The starting design was a 125-residue nanobody, modelled against a mostly helical surface of a DUF982 domain-containing protein from Phyllobacteriaceae.

Target sequence: MNRGYFSPPVTVALLIDRVGVYRNVLSAEEAARLLVGYWPKKGRAKRFAAMRACLEVGEGRADAKVARAAFIAAVHEAEIYVKD

Starting nanobody: DVQLVESGGGLVNPGGSLRLSCAASGRTSSIGVMGWFRQAPGKEREFVVAILTKGGGSDAVSLEGRFTISRDNAKNTVYLQINSLRPEDTAVYYCASLTPGGTSGSTEEDYVDYWGQGTLVTVSS

Modelled complex:
Amino acid sequence: MNRGYFSPPVTVALLIDRVGVYRNVLSAEEAARLLVGYWPKKGRAKRFAAMRACLEVGEGRADAKVARAAFIAAVHEAEIYVKD
Amino acid sequence: DVQLVESGGGLVNPGGSLRLSCAASGRTSSIGVMGWFRQAPGKEREFVVAILTKGGGSDAVSLEGRFTISRDNAKNTVYLQINSLRPEDTAVYYCASLTPGGTSGSTEEDYVDYWGQGTLVTVSS
Repeated sequence: MNRGYFSPPVTVALLIDRVGVYRNVLSAEEAARLLVGYWPKKGRAKRFAAMRACLEVGEGRADAKVARAAFIAAVHEAEIYVKD
Repeated sequence: DVQLVESGGGLVNPGGSLRLSCAASGRTSSIGVMGWFRQAPGKEREFVVAILTKGGGSDAVSLEGRFTISRDNAKNTVYLQINSLRPEDTAVYYCASLTPGGTSGSTEEDYVDYWGQGTLVTVSS
């Protein structure tokens, strides 16, 4: 499967086990692992769109830029902070 | 196409545990994500948890609280372990799968390409 490397990476602040951590998301594969994990209950529609986009990159059906944009949209919907 | 068959539902006492299974058959190589939704009486079906069926990563994912999803890719099967069951966990639990190139829409369910028939979990009160 294509890993789908992001250029540039996306850095997000996640709440993992009640601890806020920054995670550098380097690829569509890494984004997919986060998307299937714990996600805020509100604003989840774009979460699944991003999952779909990441799967399509892995199959060579889409460019990593598409998954990167979808992932950023999902994190914004979830009110997850994206570091500049 | 893909068929998903759930099993393991039943009646349990509060504080008990259940392990649900979902076996996939057919064109299983097309599946990228498998997971679980549930629908409590009088409520909308809601997403519970999922796991990737392809790529790297752990064969099991534990989420905060009482739910653990695990995969056995050799059997094309995922499991949902539910611990410390409460009456509010009473629901029909549906296995769901997503594939590349599948459907899209405005809700989480619109992205699910295949559903199982559902298995009922009842927690007595």

Residues are numbered sequentially along each chain, not by an antibody scheme. All structures and outcomes here were computed, and none was measured by experiment.

The nanobody gathered framework residues F37 and F47 and CDR3 residues L98, E108 and Y111 around the target's F48. Its CDR3 also held target R52, through a salt bridge from D113 and backbone hydrogen bonds from T99, G102, T103 and Y111. Binder V33 in CDR1 and A50 and L52 in CDR2 covered target V36, while binder K54 paired with target E59.

## Trial 1: Positions 50 and 98

Predicted binding under A50→Y + L98→K was severely impaired. Binder A50 had rested against target V36, and L98 against target F48 and M51, but the variant could not be placed reliably. Tyrosine may have crowded a small space, or lysine may have brought a charge into a greasy patch. The starting nanobody remained the working design.

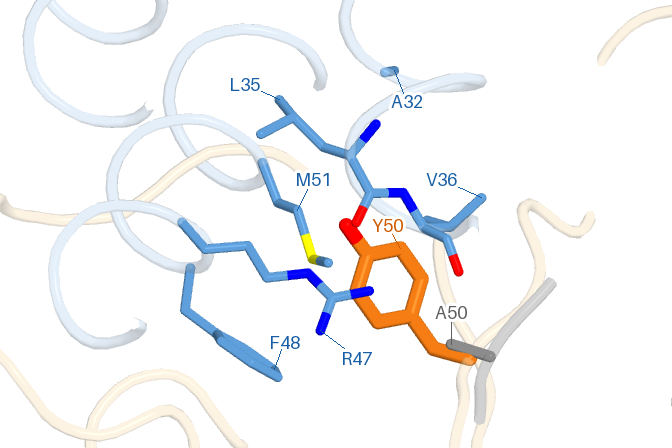
A50→Y overlaid on the earlier pose near target V36, F48 and M51, with the old side chain gray, the new one orange and target residues blue. Here and below, any dashes link polar atoms that lie close in one sampled model; a bond that most other predictions lack is treated as absent in the text.

## Trial 2: Positions 99 and 108

I'd call T99→D + E108→W a heavy loser for predicted binding. The backbone of binder T99 had bonded to target R52, and E108 had lain along target R44 and F48. No dependable pose emerged, so a poor fit for the bulky tryptophan is only one possible explanation.

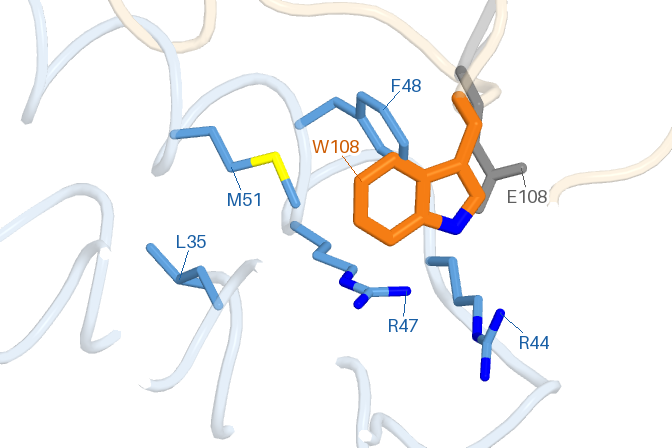
E108→W superimposed on the earlier pose, beside target R44, R47 and F48.

## Trial 3: Positions 102 and 111

The computed effect of G102→N + Y111→M on binding, judged against the working design, was a large reduction. Both binder positions had offered backbone hydrogen bonds to target R52, and Y111 also leaned on target F48 and A49. The variant's placement was uncertain, but losing glycine's flexibility or tyrosine's broad ring could have unsettled this loop.

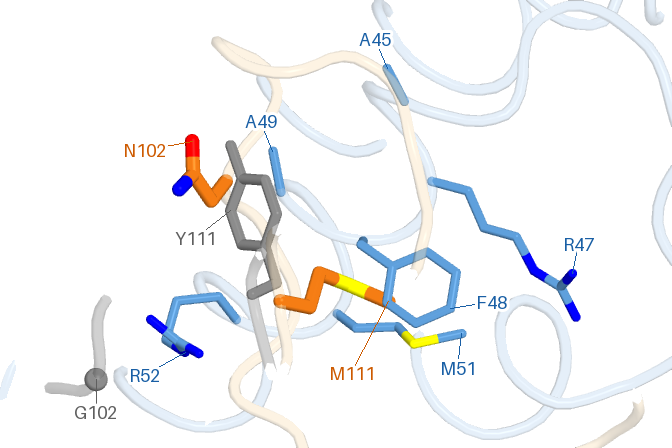
G102→N + Y111→M laid over the earlier pose, with target F48, A49 and R52.

## Trial 4: Positions 52 and 55

Variant L52→G + G55→N was predicted to be strongly affinity-lowering. Binder L52 had covered target A32, R33 and V36, whereas G55 only grazed target M1 and E29. The variant found no convincing position. Stripping away leucine's hydrophobic side chain is a plausible cause, though the asparagine may have contributed.

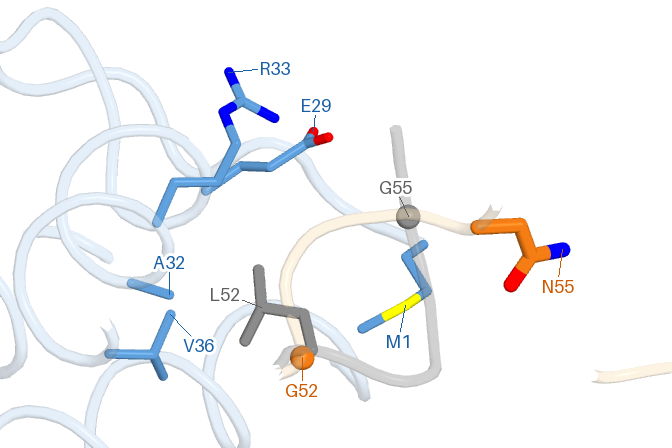
L52→G + G55→N overlaid on the earlier pose, near target E29, A32, R33 and V36.

## Trial 5: Positions 33 and 52

Modelled binding under V33→I + L52→F was improved. Binder I33 kept valine's contact with target L55 and exchanged target V36 for M51. Binder F52 retained target A32 and V36, left R33, and reached M51 and L55.

Two larger hydrophobic side chains now met on the same nonpolar patch, which probably filled it better. The gain came despite lost packing between binder P100 and target E56, and between binder Y111 and target R52. Both mutations entered the working design.

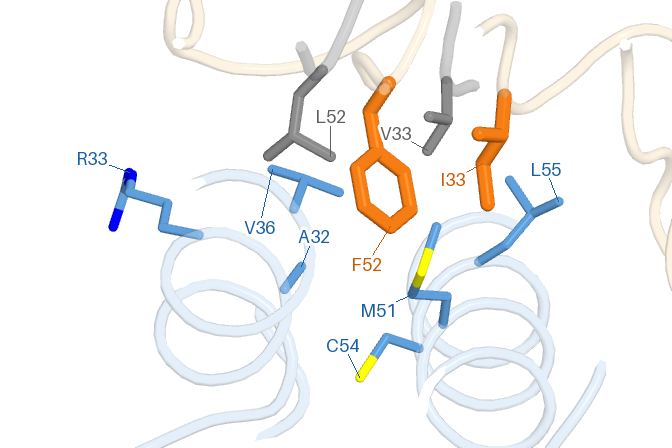
V33→I + L52→F among target A32, V36, M51 and L55.

## Trial 6: Positions 50 and 108

I'd call A50→V + E108→Y a loser for predicted binding, by a wide margin. Binder A50 had by now been only brushing target V36 and M51, while E108 still lay against target R44 and F48. There was no trustworthy pose to inspect. Extra bulk at either site, or losing a negative charge near the arginine, might have been responsible.

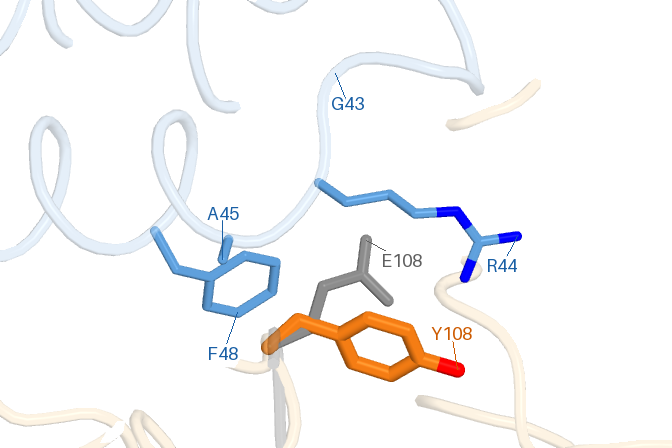
E108→Y placed on the earlier pose, alongside target R44, A45 and F48.

## Trial 7: Positions 111 and 113

The predicted effect of Y111→A + D113→F was a steep drop in binding. Binder Y111 had contacted target A45, F48 and A49, and D113 had formed the salt bridge to target R52. Alanine lacks the ring and phenylalanine lacks the charge, so two supports probably went at once, although the variant could not be positioned with confidence.

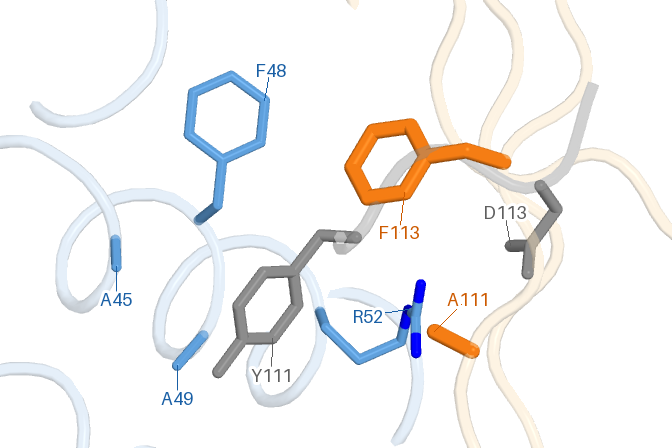
Y111→A + D113→F superimposed on the earlier pose, with target A45, F48, A49 and R52.

## Trial 8: Positions 52 and 107

Variant F52→G + T107→N was computed to be sharply affinity-lowering. Where binder F52 had spanned target A32, V36, M51 and L55, glycine only skimmed target L55 and E59. Binder N107 lost threonine's faint touch on target A45.

The pose also shifted. Binder I33 moved from target M51 toward E56 and E59, and binder K54 lost its salt bridge. Together with trial 4, this suggests that a hydrophobic side chain at position 52 helped seat the nanobody.

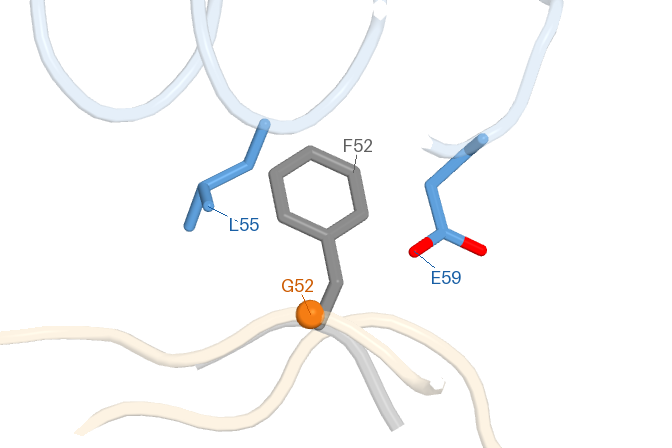
F52→G near target L55 and E59, with the old binder laid onto the new pose.

## Trial 9: Positions 52 and 55

Predicted binding under F52→L + G55→V was roughly preserved. Binder L52 contacted target A32 and R33, giving up the ring's reach to V36, M51 and L55. Meanwhile, binder V55 settled against target E29 and R33, binder I33 and A50 picked up target V36, and binder L98 gained target M51. These additions may have offset the missing ring. The working design kept F52 and G55.

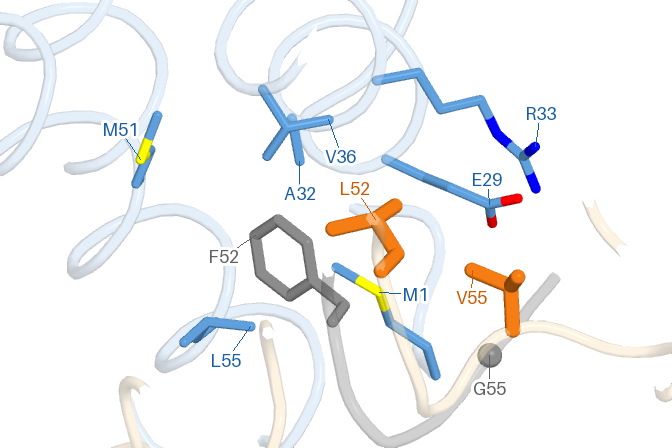
F52→L + G55→V with target E29, A32, R33, V36, M51 and L55.

## Trial 10: Positions 98 and 106

I'd call L98→F + S106→A a loser for modelled binding. Binder F98 added target M51 to the existing contact with F48, and A106, like serine, hardly reached target A45. Binder A50 gained target V36, but E108 came away from target R44. The larger ring may have disturbed its neighbours; touching more of the target locally did not give a better design.

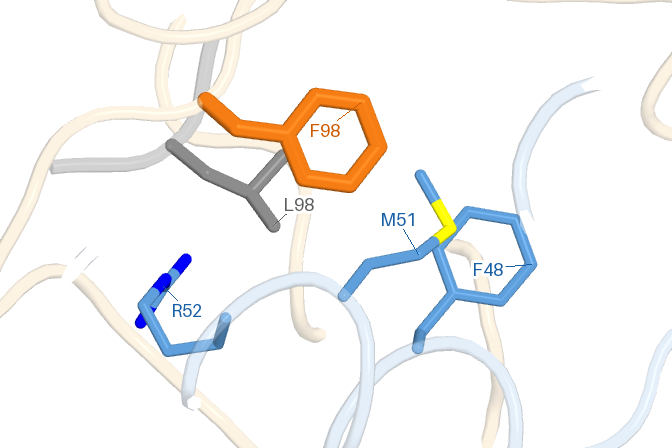
L98→F beside target F48, M51 and R52.

## Trial 11: Positions 98 and 102

Against the working design, the expected effect of L98→V + G102→W was a major reduction in binding. Binder L98 had pressed against target F48, and the G102 backbone had bonded to target R52. The new pose was unreliable. Valine may have fallen short of the ring, or tryptophan may have distorted the loop around the arginine.

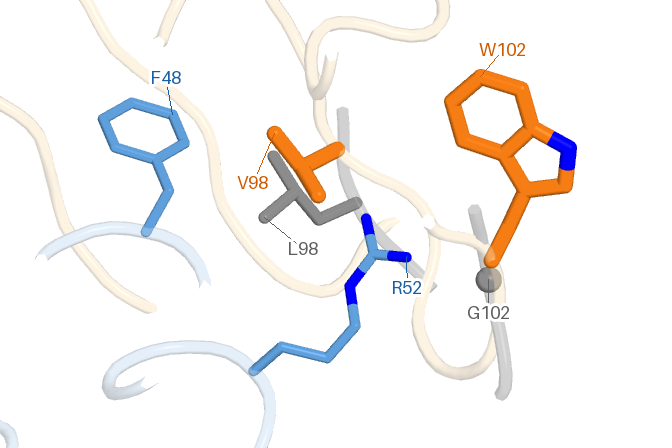
L98→V + G102→W with target F48 and R52.

## Trial 12: Positions 101 and 102

Variant G101→A + G102→Q was predicted to lower affinity greatly. The two binder glycines had made backbone hydrogen bonds to target E56 and R52, respectively, and the variant had no well-defined placement. Glycine allows backbone angles that other residues resist, which could explain why all three variants replacing G102 fared badly, although each carried a second mutation.

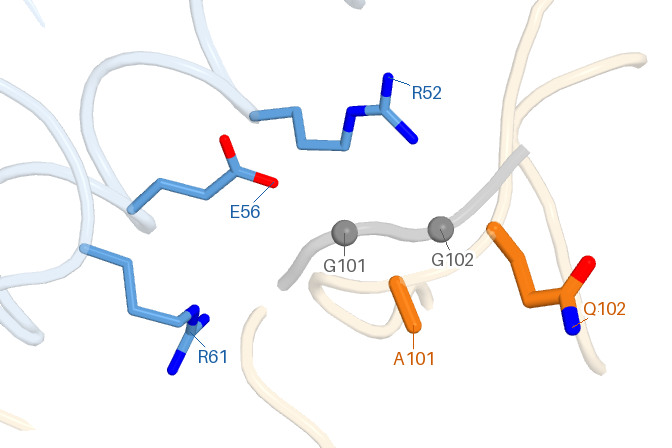
G101→A + G102→Q near target R52, E56 and R61.

## Trial 13: Positions 32 and 100

Computed binding under G32→Y + P100→W was badly impaired. Binder G32 had just reached target L55, and P100 had sat against target L55 and R61. Two large aromatics near the same leucine may have been too much to accommodate, but no credible pose was available to confirm that.

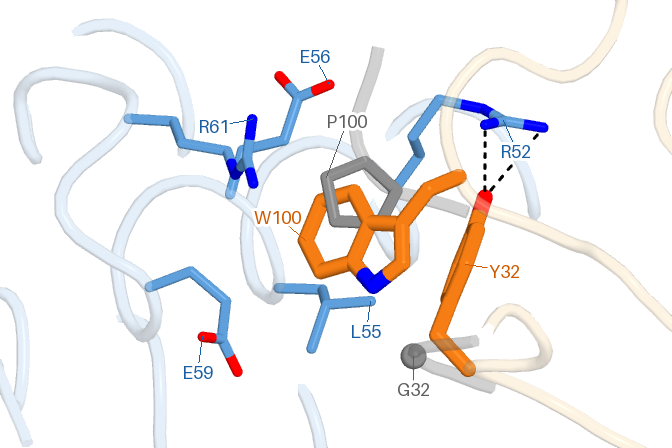
G32→Y + P100→W around target L55, E56, E59 and R61.

## Trial 14: Positions 57 and 106

I'd call G57→Y + S106→D a winner for predicted binding. Binder G57 had made no consistent contact, whereas tyrosine lay across target E29, A32 and R33. Framework V61 also gained target V36. Binder D106 remained marginal, just skirting target A45.

The ring's added coverage of the helix is the more visible explanation, though aspartate might have suited the positive charge around target R44. Both mutations were carried forward.

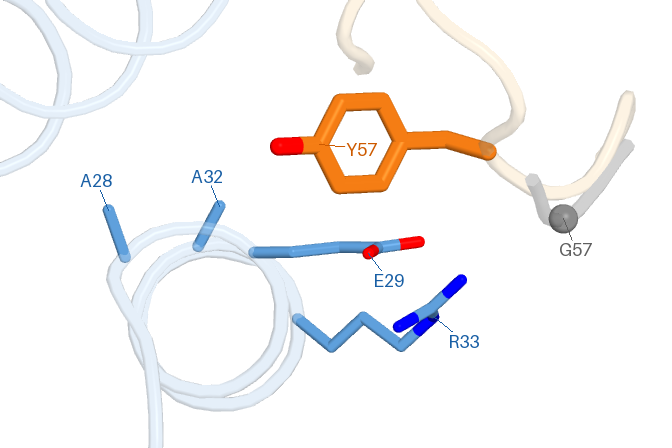
G57→Y alongside target E29, A32 and R33.

## Trial 15: Positions 55 and 100

The modelled effect of G55→D + P100→L on binding was an improvement. Binder L100 kept proline's contacts with target L55 and R61 and added E56 and E59, perhaps by lying along the nonpolar stems of those charged side chains. Binder D55, like glycine, only brushed target M1.

Contacts changed nearby in CDR2: the binder's G56 backbone and S58 gained hydrogen bonds to target R33, Y57 traded target E29 and A32 for M1, and K54 lost its salt bridge to target E59. Either loop could have supplied the benefit, and both mutations joined the working design.

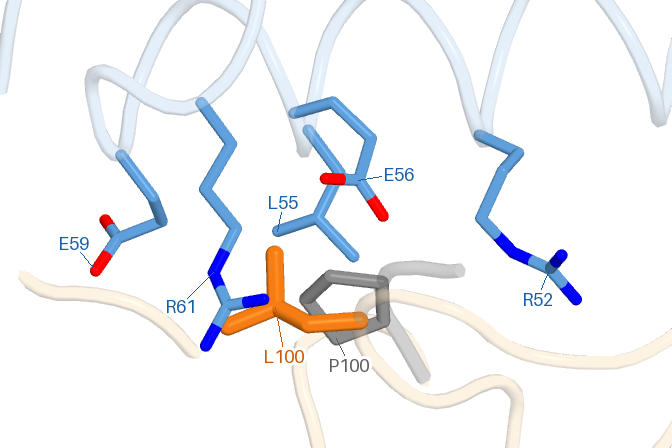
P100→L among target L55, E56, E59 and R61.

## Trial 16: Positions 52 and 100

Variant F52→L + L100→P came out as strongly affinity-lowering in the prediction. With these starting residues restored, binder position 52 lost target M51, C54 and L55, and position 100 lost target E56 and R61. The hydrogen bonds to target R33 vanished, though binder K54 regained its salt bridge. Since leucine at 52 was tolerated in trial 9, its cost may depend on its neighbours, or the proline may have mattered more.

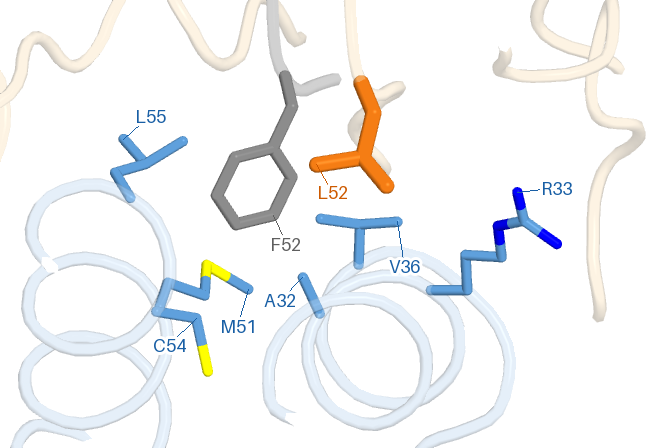
F52→L with target A32, R33, V36, M51, C54 and L55.

## Trial 17: Positions 99 and 108

Predicted binding under T99→K + E108→D was greatly impaired. Binder D108 stayed against target R44 and F48 and even formed a salt bridge with R44. However, binder K99 lost the backbone hydrogen bond to target R52, and although G101 gained one, L100 came away from target E56, E59 and R61. A positive lysine near the arginine may have rearranged the loop. Neither mutation was kept.

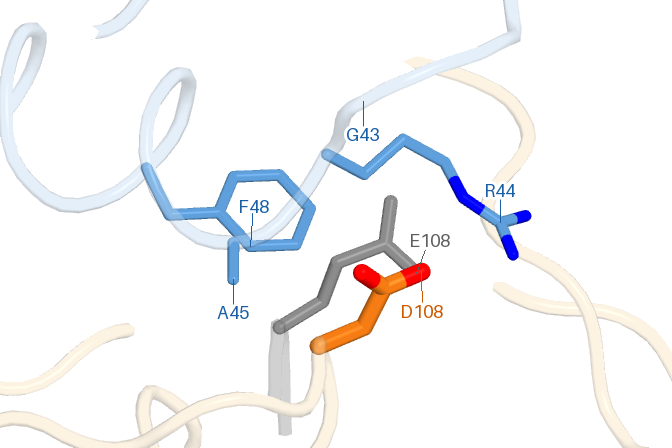
E108→D beside target R44, A45 and F48.

## The resulting design

The best design came from trial 15 and carried V33→I + L52→F + G55→D + G57→Y + P100→L + S106→D. Its predicted binding was far better than the starting nanobody's, and its interface was modelled with confidence.

Final sequence: DVQLVESGGGLVNPGGSLRLSCAASGRTSSIGIMGWFRQAPGKEREFVVAIFTKDGYSDAVSLEGRFTISRDNAKNTVYLQINSLRPEDTAVYYCASLTLGGTSGDTEEDYVDYWGQGTLVTVSS

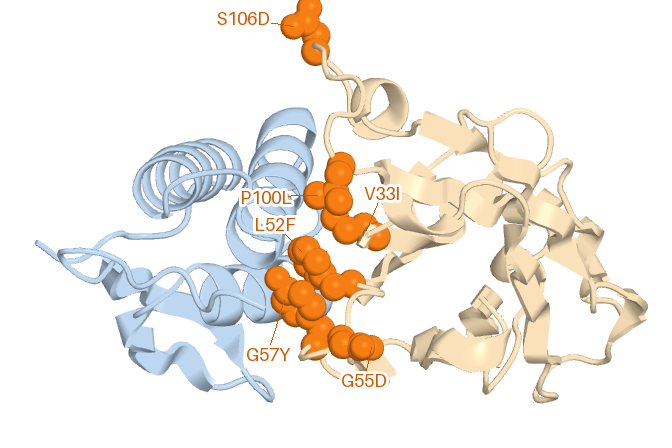
The final complex, with the target pale blue, the binder pale orange and side chains that differ from the start as orange spheres.

## What this target wants

Mutations always came in pairs, so preferences at single positions are inferences. The predictions favor keeping the binder's F37, F47, L98, E108 and Y111 around target F48. For target R52, they favor an acidic D113 and a CDR3 that offers backbone hydrogen bonds, with T99 and the glycines at 101 and 102 left intact.

Around target M51 and L55, they favor fuller hydrophobic coverage from the binder: isoleucine at 33, phenylalanine at 52 and leucine at 100. At the rim, tyrosine at 57, aspartates at 55 and 106, and CDR2 hydrogen bonds to target R33 accompanied gains.

They disfavor glycine at binder position 52, lysine at 98 or 99, loss of the ring at 111, anything tried that was larger than alanine at 50, and aromatic bulk at 32, 98, 100 or 108. The favored binder filled out the target's hydrophobic patch while preserving its hold on target F48 and R52.